# Side-chain variants of a minibinder against a hymenopteran peptidylprolyl isomerase

Target, a peptidylprolyl isomerase from Hymenoptera (possibly a single domain): MLLQTWKSADNIVRKDIINPGTFCKKPTECATCEVIIENINVTNASVHDLESKFNSEILNNRSKNTLTIGEANCEIDRQIERAIQMMMVSEKSLVTVDVLLEGIDNSLVIKFEITLNDVQPYKPIWEWTPEEKYSVALKYKEAGVGLFKEGRYVDAFHRFSKACKILITLEPIKDLELDKTLEKSNNVKALYRRGVAHGNLKDVEKAVADLKNAANLEPHNQTIKEQLSIYNVKLQEANQKFENMMRRMFKT

Starting minibinder: MSEEEKEEKRKEILKIKEKGSKKWIIEIIQKRKEEAGNYNLVLTEEDLKFVDKYTNLFISWVKEAID

Computed backbone of the complex, before any changes:
Amino acid sequence: MLLQTWKSADNIVRKDIINPGTFCKKPTECATCEVIIENINVTNASVHDLESKFNSEILNNRSKNTLTIGEANCEIDRQIERAIQMMMVSEKSLVTVDVLLEGIDNSLVIKFEITLNDVQPYKPIWEWTPEEKYSVALKYKEAGVGLFKEGRYVDAFHRFSKACKILITLEPIKDLELDKTLEKSNNVKALYRRGVAHGNLKDVEKAVADLKNAANLEPHNQTIKEQLSIYNVKLQEANQKFENMMRRMFKT
Amino acid sequence: MSEEEKEEKRKEILKIKEKGSKKWIIEIIQKRKEEAGNYNLVLTEEDLKFVDKYTNLFISWVKEAID
Repeated sequence: MLLQTWKSADNIVRKDIINPGTFCKKPTECATCEVIIENINVTNASVHDLESKFNSEILNNRSKNTLTIGEANCEIDRQIERAIQMMMVSEKSLVTVDVLLEGIDNSLVIKFEITLNDVQPYKPIWEWTPEEKYSVALKYKEAGVGLFKEGRYVDAFHRFSKACKILITLEPIKDLELDKTLEKSNNVKALYRRGVAHGNLKDVEKAVADLKNAANLEPHNQTIKEQLSIYNVKLQEANQKFENMMRRMFKT
Repeated sequence: MSEEEKEEKRKEILKIKEKGSKKWIIEIIQKRKEEAGNYNLVLTEEDLKFVDKYTNLFISWVKEAID
């Protein structure tokens, strides 16, 4: 039996599907979720400590919980929200959270079964009006102030960071960069020419850098791919020569 | 709370503020640039203005929470 596994890029959270859900949109920011949580296990702490010591509002004595994505107030719950956002309605999964929290020497490994029982969806953030963005950002900022006054400074700064993330989407950074991308094909030609010129001058590192940038801009361009492959091999050979020289000089 | 304890909290807050505020804001701006198709993640003068704006806003919220 194949289990479908998801891991966060930083390896803090892992989700293994036990029962697949129904195809639907996954929960997004501000979505309200009803979850059923069972069989909580934790290393280096007790299950009681998750709520009382580490401030989890999701991992408590109640098996059924209602939560809103984006409202997490502690590290454990922030990581649980990442897993929930990868779930379909009616999905049951084994979630593993491996966190190193301030004030402990060893990571906590928390395992539990979670069922995403229901989702009240919310529209994606790019469809939010400026007024909606200000409203949610203000809510997150006020939650951060409250956490700060409780002495929970790291948790407060996470809420402030989420508020800033929302407000930054109101800035015209995207529009300015779009004007530059209209000249994308000319930039690719310039990068390609400079990369080949660096290669002809034996500067293999700079050749690879420019050709990678060109390949990222035109991923289907075979001429760029062929040149990048040639100089990647040369770079690997130069690195191997350097590593061999270093081993000889610092032989233990 | 003694004045010494208050000063230790201020120093801890300053360290967290410095470690977190610019780093997180820069990462957010770089992510937005990638989403807009700009793969050159070097910050421009315009990007640095946004970094400064949101760093100052973050600091103002910390000051509000202290006061």

The site was largely helical. The binder's first helix lay along target residues Phe157, Ser161, Lys165 and Ile168. Its second covered a hydrophobic surface including Phe148, Phe160, Cys164 and Leu167, flanked by salt bridges to Lys141 and Glu171. Throughout, residues numbered up to 67 are the binder's, and higher numbers are the target's.

All structures and effects on binding were computed predictions, presumably reasonable but never measured. Each variant was compared with the parent sequence, meaning the best design at that point.

## 1. p.Arg32Asn

Arg32, in the first helix, hydrogen-bonded to the backbone of Ile168 and Glu171 and rested against Ile168, Thr169 and Ile173. Predicted affinity was lower with asparagine. The variant could not be placed reliably, but the shorter side chain probably failed to reach the target backbone.

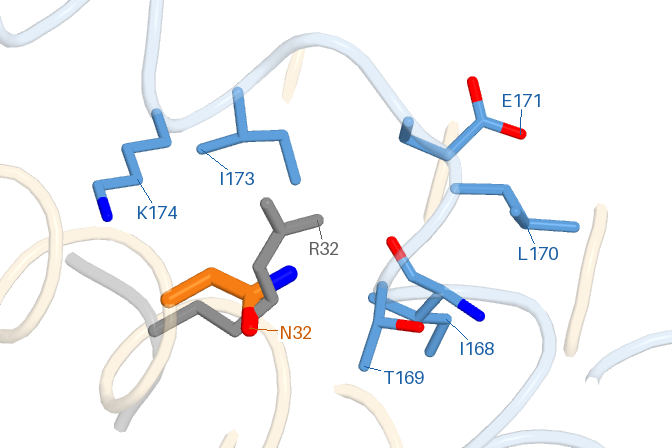
The p.Arg32Asn edit on the parent pose near Ile168 and Glu171, with the old side chain gray, the new one orange and target residues blue. Here and below, any dashes link polar atoms that lie close in one sampled model; the discussion ignores those that don't recur across predictions.

## 2. p.Ile25His

Ile25, in the first helix, only grazed Ile168. The modelled interface deteriorated with histidine, and no dependable pose emerged. So slight a contact explained little, although a polar ring may have suited this nonpolar spot poorly.

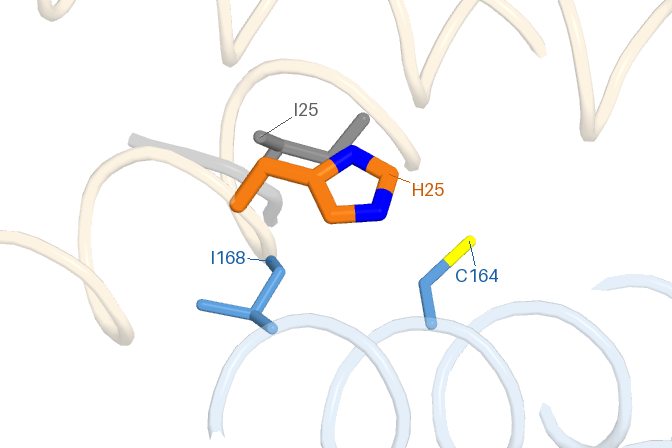
The p.Ile25His edit on the parent pose, with Cys164 and Ile168.

## 3. p.Gly37Ala + p.Tyr54Pro

Loop residue Gly37 had no consistent target contact. Tyr54, in the second helix, lay against Leu167, Ile168 and Glu171, hydrogen-bonding to Glu171 and the Leu167 backbone. Predicted affinity was far lower for the pair, and the binding mode was uncertain. Proline plausibly disrupted the helix, although the edits were not tested separately.

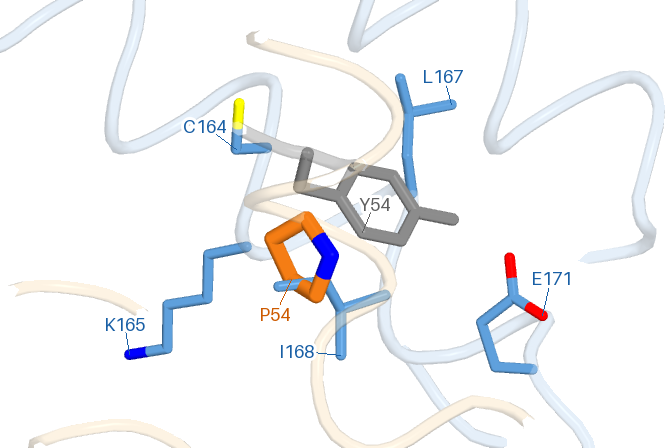
The p.Tyr54Pro edit on the parent pose, with Leu167, Ile168 and Glu171.

## 4. p.Trp24Met

Trp24, in the first helix, contacted Phe157, His158 and Ser161. The modelled interface improved, and methionine entered the parent sequence. Met24 kept Phe157 and Ser161 but not His158. A flexible hydrophobic chain may have fitted against the target helix more easily than the bulky indole.

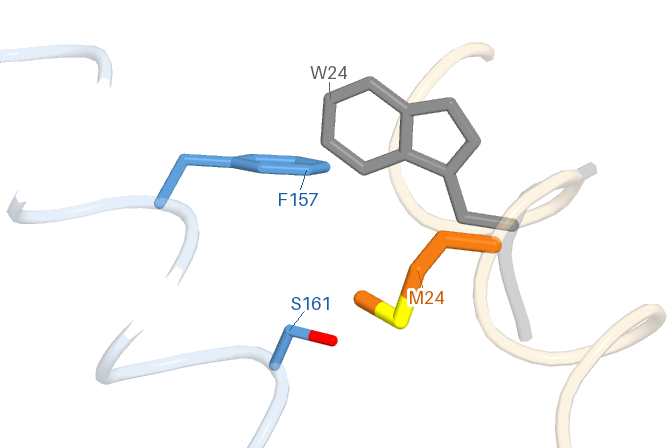
The p.Trp24Met edit on the new pose, with Phe157 and Ser161.

## 5. p.Arg32Asp

Arg32 still bonded to the backbone of Ile168 and Glu171 and touched Thr169 and Ile173. With aspartate, predicted affinity was far lower. No reliable pose was obtained. Aspartate cannot donate those hydrogen bonds, and repulsion from Glu171 could explain why it fared worse than asparagine had.

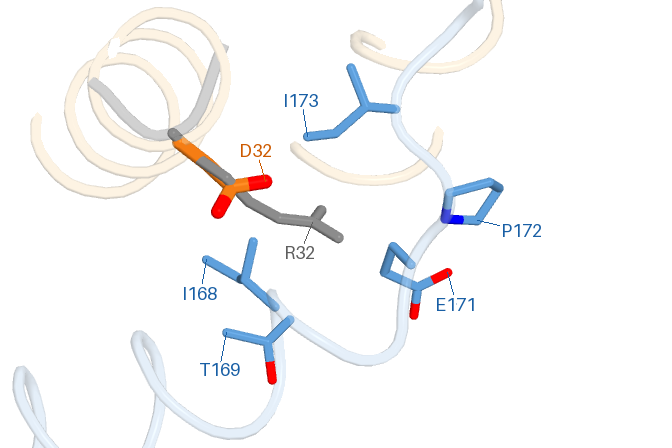
The p.Arg32Asp edit on the parent pose, with Ile168, Glu171 and Ile173.

## 6. p.Ile25Lys

Ile25 now sat against Cys164 and Ile168. The modelled interface deteriorated sharply with lysine, leaving the binder's position unresolved. Together with the histidine result, this suggested that the patch disfavored polar groups, especially charged ones.

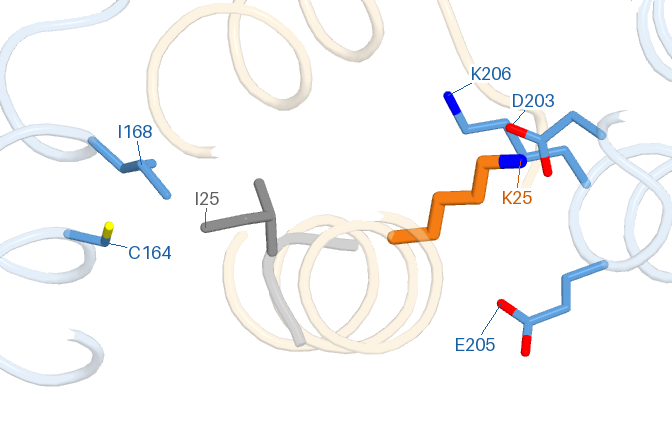
The p.Ile25Lys edit on the parent pose, with Cys164, Ile168 and Lys206.

## 7. p.Phe50Ile

Phe50, in the second helix, leaned on the target loop at Glu171 and Pro172. Isoleucine gave higher predicted affinity and was carried forward. Ile50 touched only Glu171. A smaller side chain may have fitted the loop better, but the contacts alone did not explain the gain.

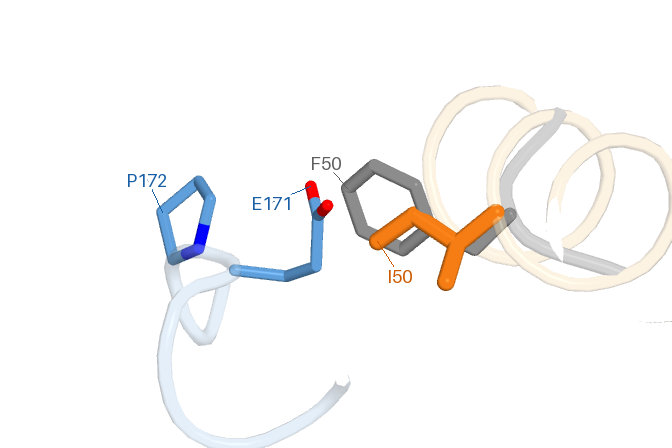
The p.Phe50Ile edit beside Glu171 and Pro172.

## 8. p.Ile66Met

Ile66, at the end of the second helix, contacted Phe148. Predicted affinity was essentially unchanged, so isoleucine stayed. Met66 met the same ring in a shifted pose, suggesting that either hydrophobic side chain could serve.

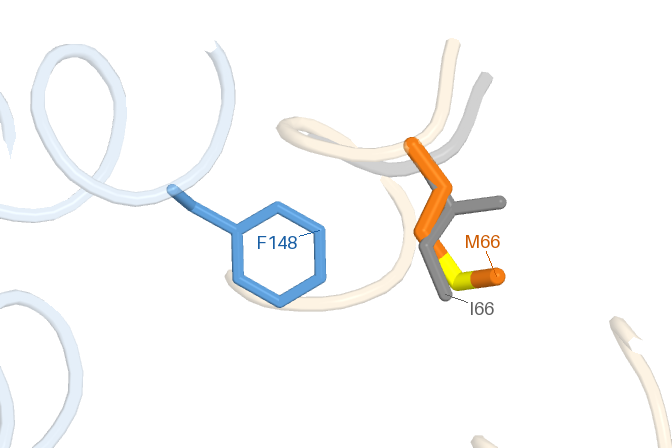
The p.Ile66Met edit beside Phe148.

## 9. p.Trp61Phe

Trp61, in the second helix, nestled among Lys141, Phe160, Ala163, Cys164 and Leu167. The modelled interface was comparable with phenylalanine, which was not retained. In a shifted pose, Phe61 gave up Leu167 but reached Met249 and Phe250. Elsewhere, Lys17 gained Phe157, Lys53 and Tyr54 gained Phe242, and Val62 lost Phe148. These exchanges may have balanced out.

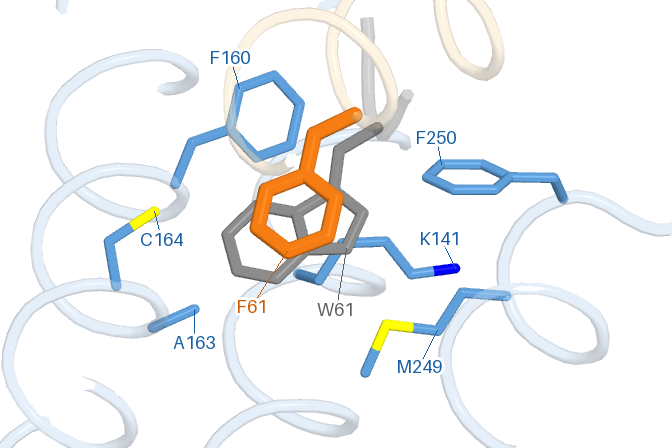
The p.Trp61Phe edit on the new pose, with Phe160, Cys164, Met249 and Phe250.

## 10. p.Lys22Leu

Lys22, in the first helix, made no persistent target contact. Leucine lowered predicted affinity. The pose moved, and Leu22 merely brushed Lys206. The contacts offered no clear cause, though a hydrophobic residue with little to bury against may have been unfavorable.

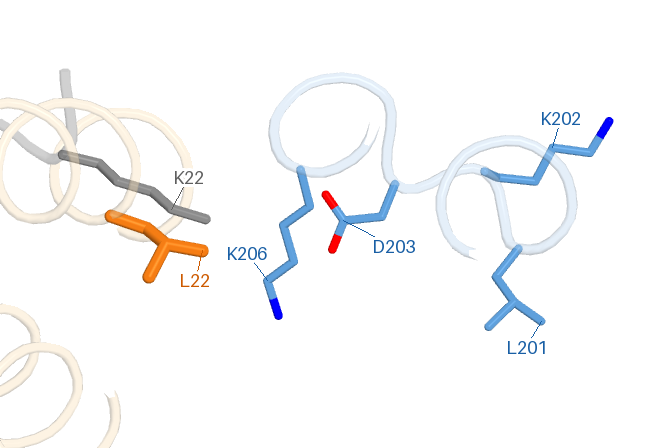
The p.Lys22Leu edit near Leu201, Asp203 and Lys206.

## 11. p.Lys17Phe + p.Ile28Val

In the first helix, Lys17 scarcely reached Tyr153, while Ile28 contacted Lys165 and Ile168. Predicted affinity was far higher, and both edits joined the parent sequence.

Phe17 settled among Phe148, Tyr153, Phe157 and Met246, and Val28 kept the partners of Ile28. As the pose shifted, Ile13 gained Phe148, Met24 gained Lys165 and Lys23 hydrogen-bonded to Asn239, while Arg32 lost Thr169. Replacing a charge with a nonpolar group in this aromatic cluster was a plausible cause, but neither edit was tested alone.

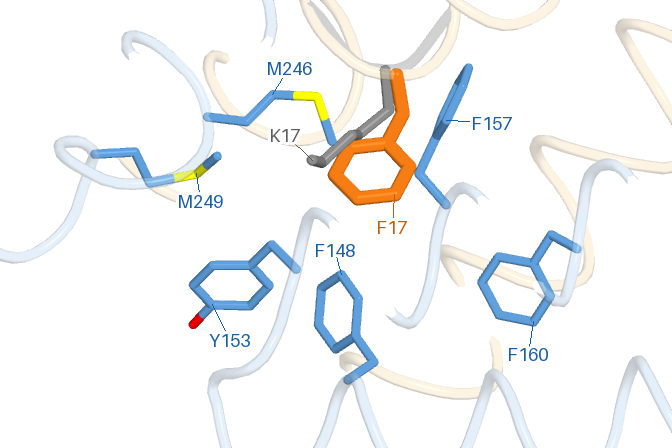
The p.Lys17Phe edit on the new pose, with Phe148, Tyr153, Phe157 and Met246.

## 12. p.Glu46Gln

Glu46, in the second helix, had no stable partner on the target. The modelled interface held level, and the parent sequence was kept. Gln46 also found no partner, so the charge here apparently mattered little.

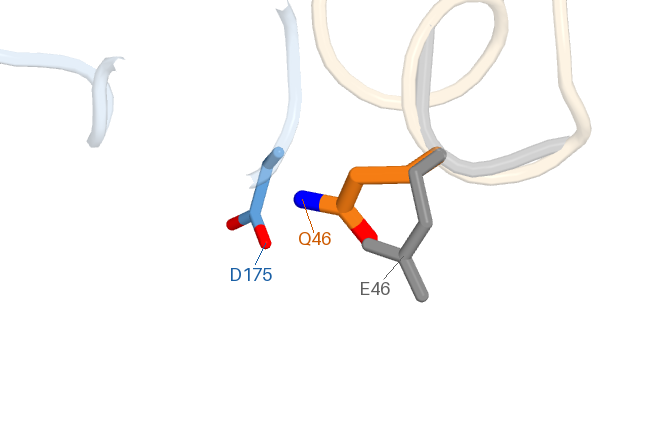
The p.Glu46Gln edit on the new pose, with Asp175.

## 13. p.Lys9Arg + p.Tyr54Leu

Lys9, in the first helix, grazed Met249, and Tyr54 held its packing and hydrogen bonds around Leu167, Ile168 and Glu171. Predicted affinity stayed about the same, and neither edit was adopted. Arg9 brushed Tyr153, Leu54 touched only Ile168, and Ile29 replaced Ile25 against Ile168. The tyrosine's hydrogen bonds therefore seemed dispensable, which supported helix disruption as the explanation for the proline variant.

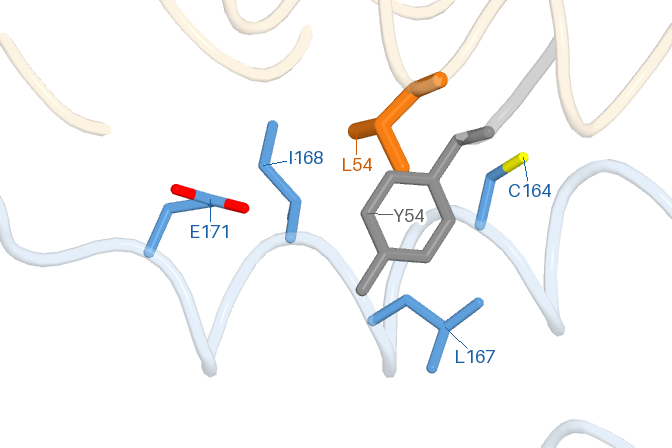
The p.Tyr54Leu edit with Leu167, Ile168 and Glu171.

## 14. p.Leu41Asp

Loop residue Leu41 made marginal contact with Asn213. Aspartate left predicted affinity much as it was and was not kept. Asp41 touched Asn213 just as lightly, probably too peripherally for its chemistry to matter.

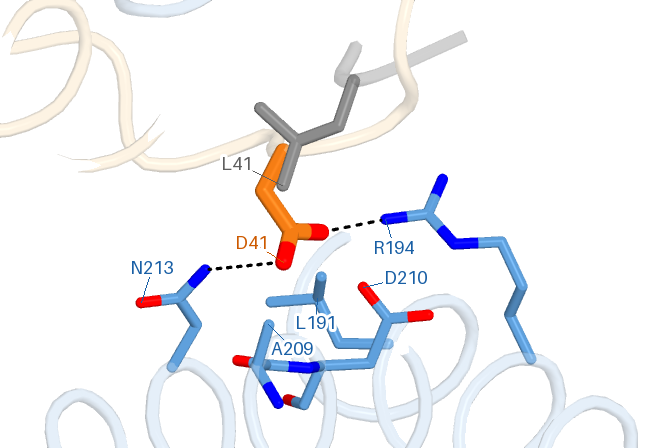
The p.Leu41Asp edit with Leu191, Arg194 and Asn213.

## 15. p.Asn40Asp

Asn40, in the same loop, lacked a regular target contact. The modelled interface neither improved nor deteriorated appreciably, so asparagine remained. Asp40 was likewise unengaged, and Phe17 lost Met246 at no evident cost.

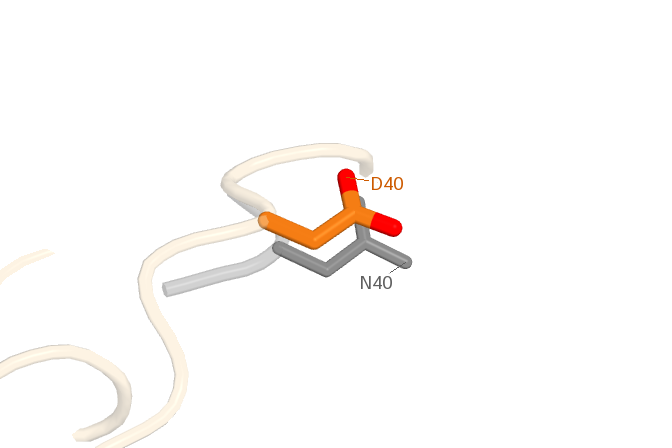
The p.Asn40Asp edit on the new pose, with no target residue close enough to draw.

## 16. p.Ile16Leu + p.Tyr54His

Ile16, in the first helix, contacted Phe242, Met245, Met246 and Met249, while Tyr54 engaged Leu167, Ile168 and Glu171. Predicted affinity was similar, and the parent sequence stood. Leu16 retained Met246 and Met249. His54 preserved the packing and the hydrogen bond to Glu171, but not the bond to the Leu167 backbone. New contacts of Ile13 with Tyr153, Phe17 with Phe160 and Met24 with Cys164 may have offset the losses.

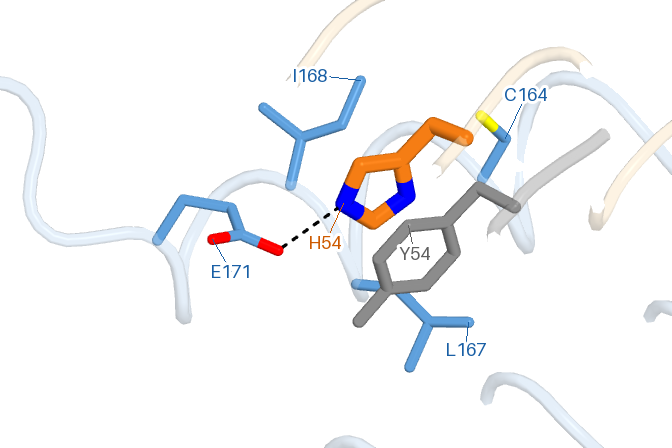
The p.Tyr54His edit with Leu167, Ile168 and Glu171.

## 17. p.Asn38Phe

Loop residue Asn38 lightly touched Leu176. Phenylalanine brought no clear change in predicted affinity and was not carried forward. Phe38 lay against Ile173 and Asp175, Arg32 gained packing with Ile168, Val42 reached Leu191, and the Leu41 backbone hydrogen-bonded to Asn213. Why these additions gave no benefit was unclear; ordering the loop may have carried a cost.

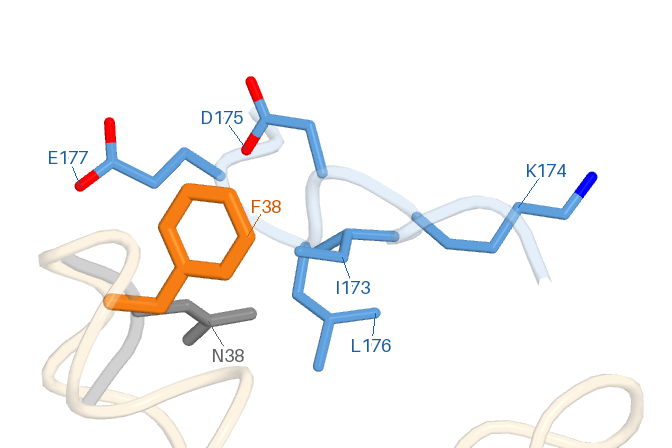
The p.Asn38Phe edit on the new pose, with Ile173, Asp175 and Leu176.

## 18. p.Phe17Met + p.Leu41Gln

Phe17 contacted Phe148, Tyr153, Phe157 and Met246, whereas Leu41 skimmed Asn213. The modelled interface was about as good, and neither edit was kept. Met17 held the aromatic partners but lost Met246, and Gln41 made no lasting contact. Hydrophobicity at position 17 thus appeared to matter more than a ring.

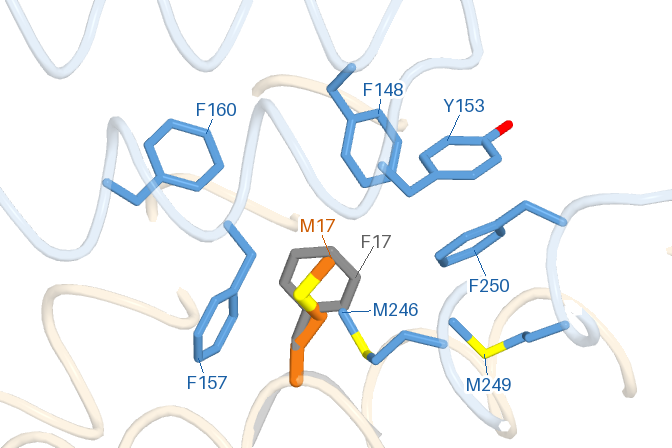
The p.Phe17Met edit with Phe148, Tyr153, Phe157 and Met246.

## The best design and the target's preferences

The best design carried p.Lys17Phe + p.Trp24Met + p.Ile28Val + p.Phe50Ile, and its predicted affinity was far higher than that of the start. Its interface was modelled with confidence.

Final sequence: MSEEEKEEKRKEILKIFEKGSKKMIIEVIQKRKEEAGNYNLVLTEEDLKIVDKYTNLFISWVKEAID

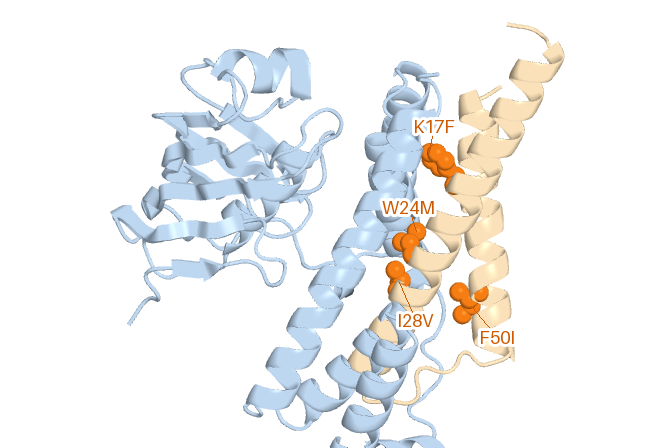
The final complex, with the target pale blue, the binder pale orange and side chains that differ from the start as orange spheres.

The predictions favored a broad hydrophobic face with a polar anchor at its edge. Phenylalanine or methionine at binder position 17 suited the target's Phe148, Tyr153 and Phe157, although the gain with phenylalanine was seen only alongside Val28. Methionine was preferred to tryptophan at 24, and isoleucine to phenylalanine at 50. Nonpolar Ile25 beside Ile168, and Arg32 donating hydrogen bonds to the target backbone, outranked every replacement tried.

Ile13, Ile16, Phe58, Val62 and Ala65 extended the hydrophobic face, together with tryptophan or phenylalanine at 61 and isoleucine or methionine at 66. Lys53 and Glu64 formed salt bridges with Glu171 and Lys141, though their value was untested. Position 54 accepted leucine or histidine in paired edits, and changes at 38, 40, 41 and 46 made little difference. The predictions disfavored short polar or acidic residues at 32, polar or charged residues at 25, leucine at 22 and, most likely, proline within the second helix.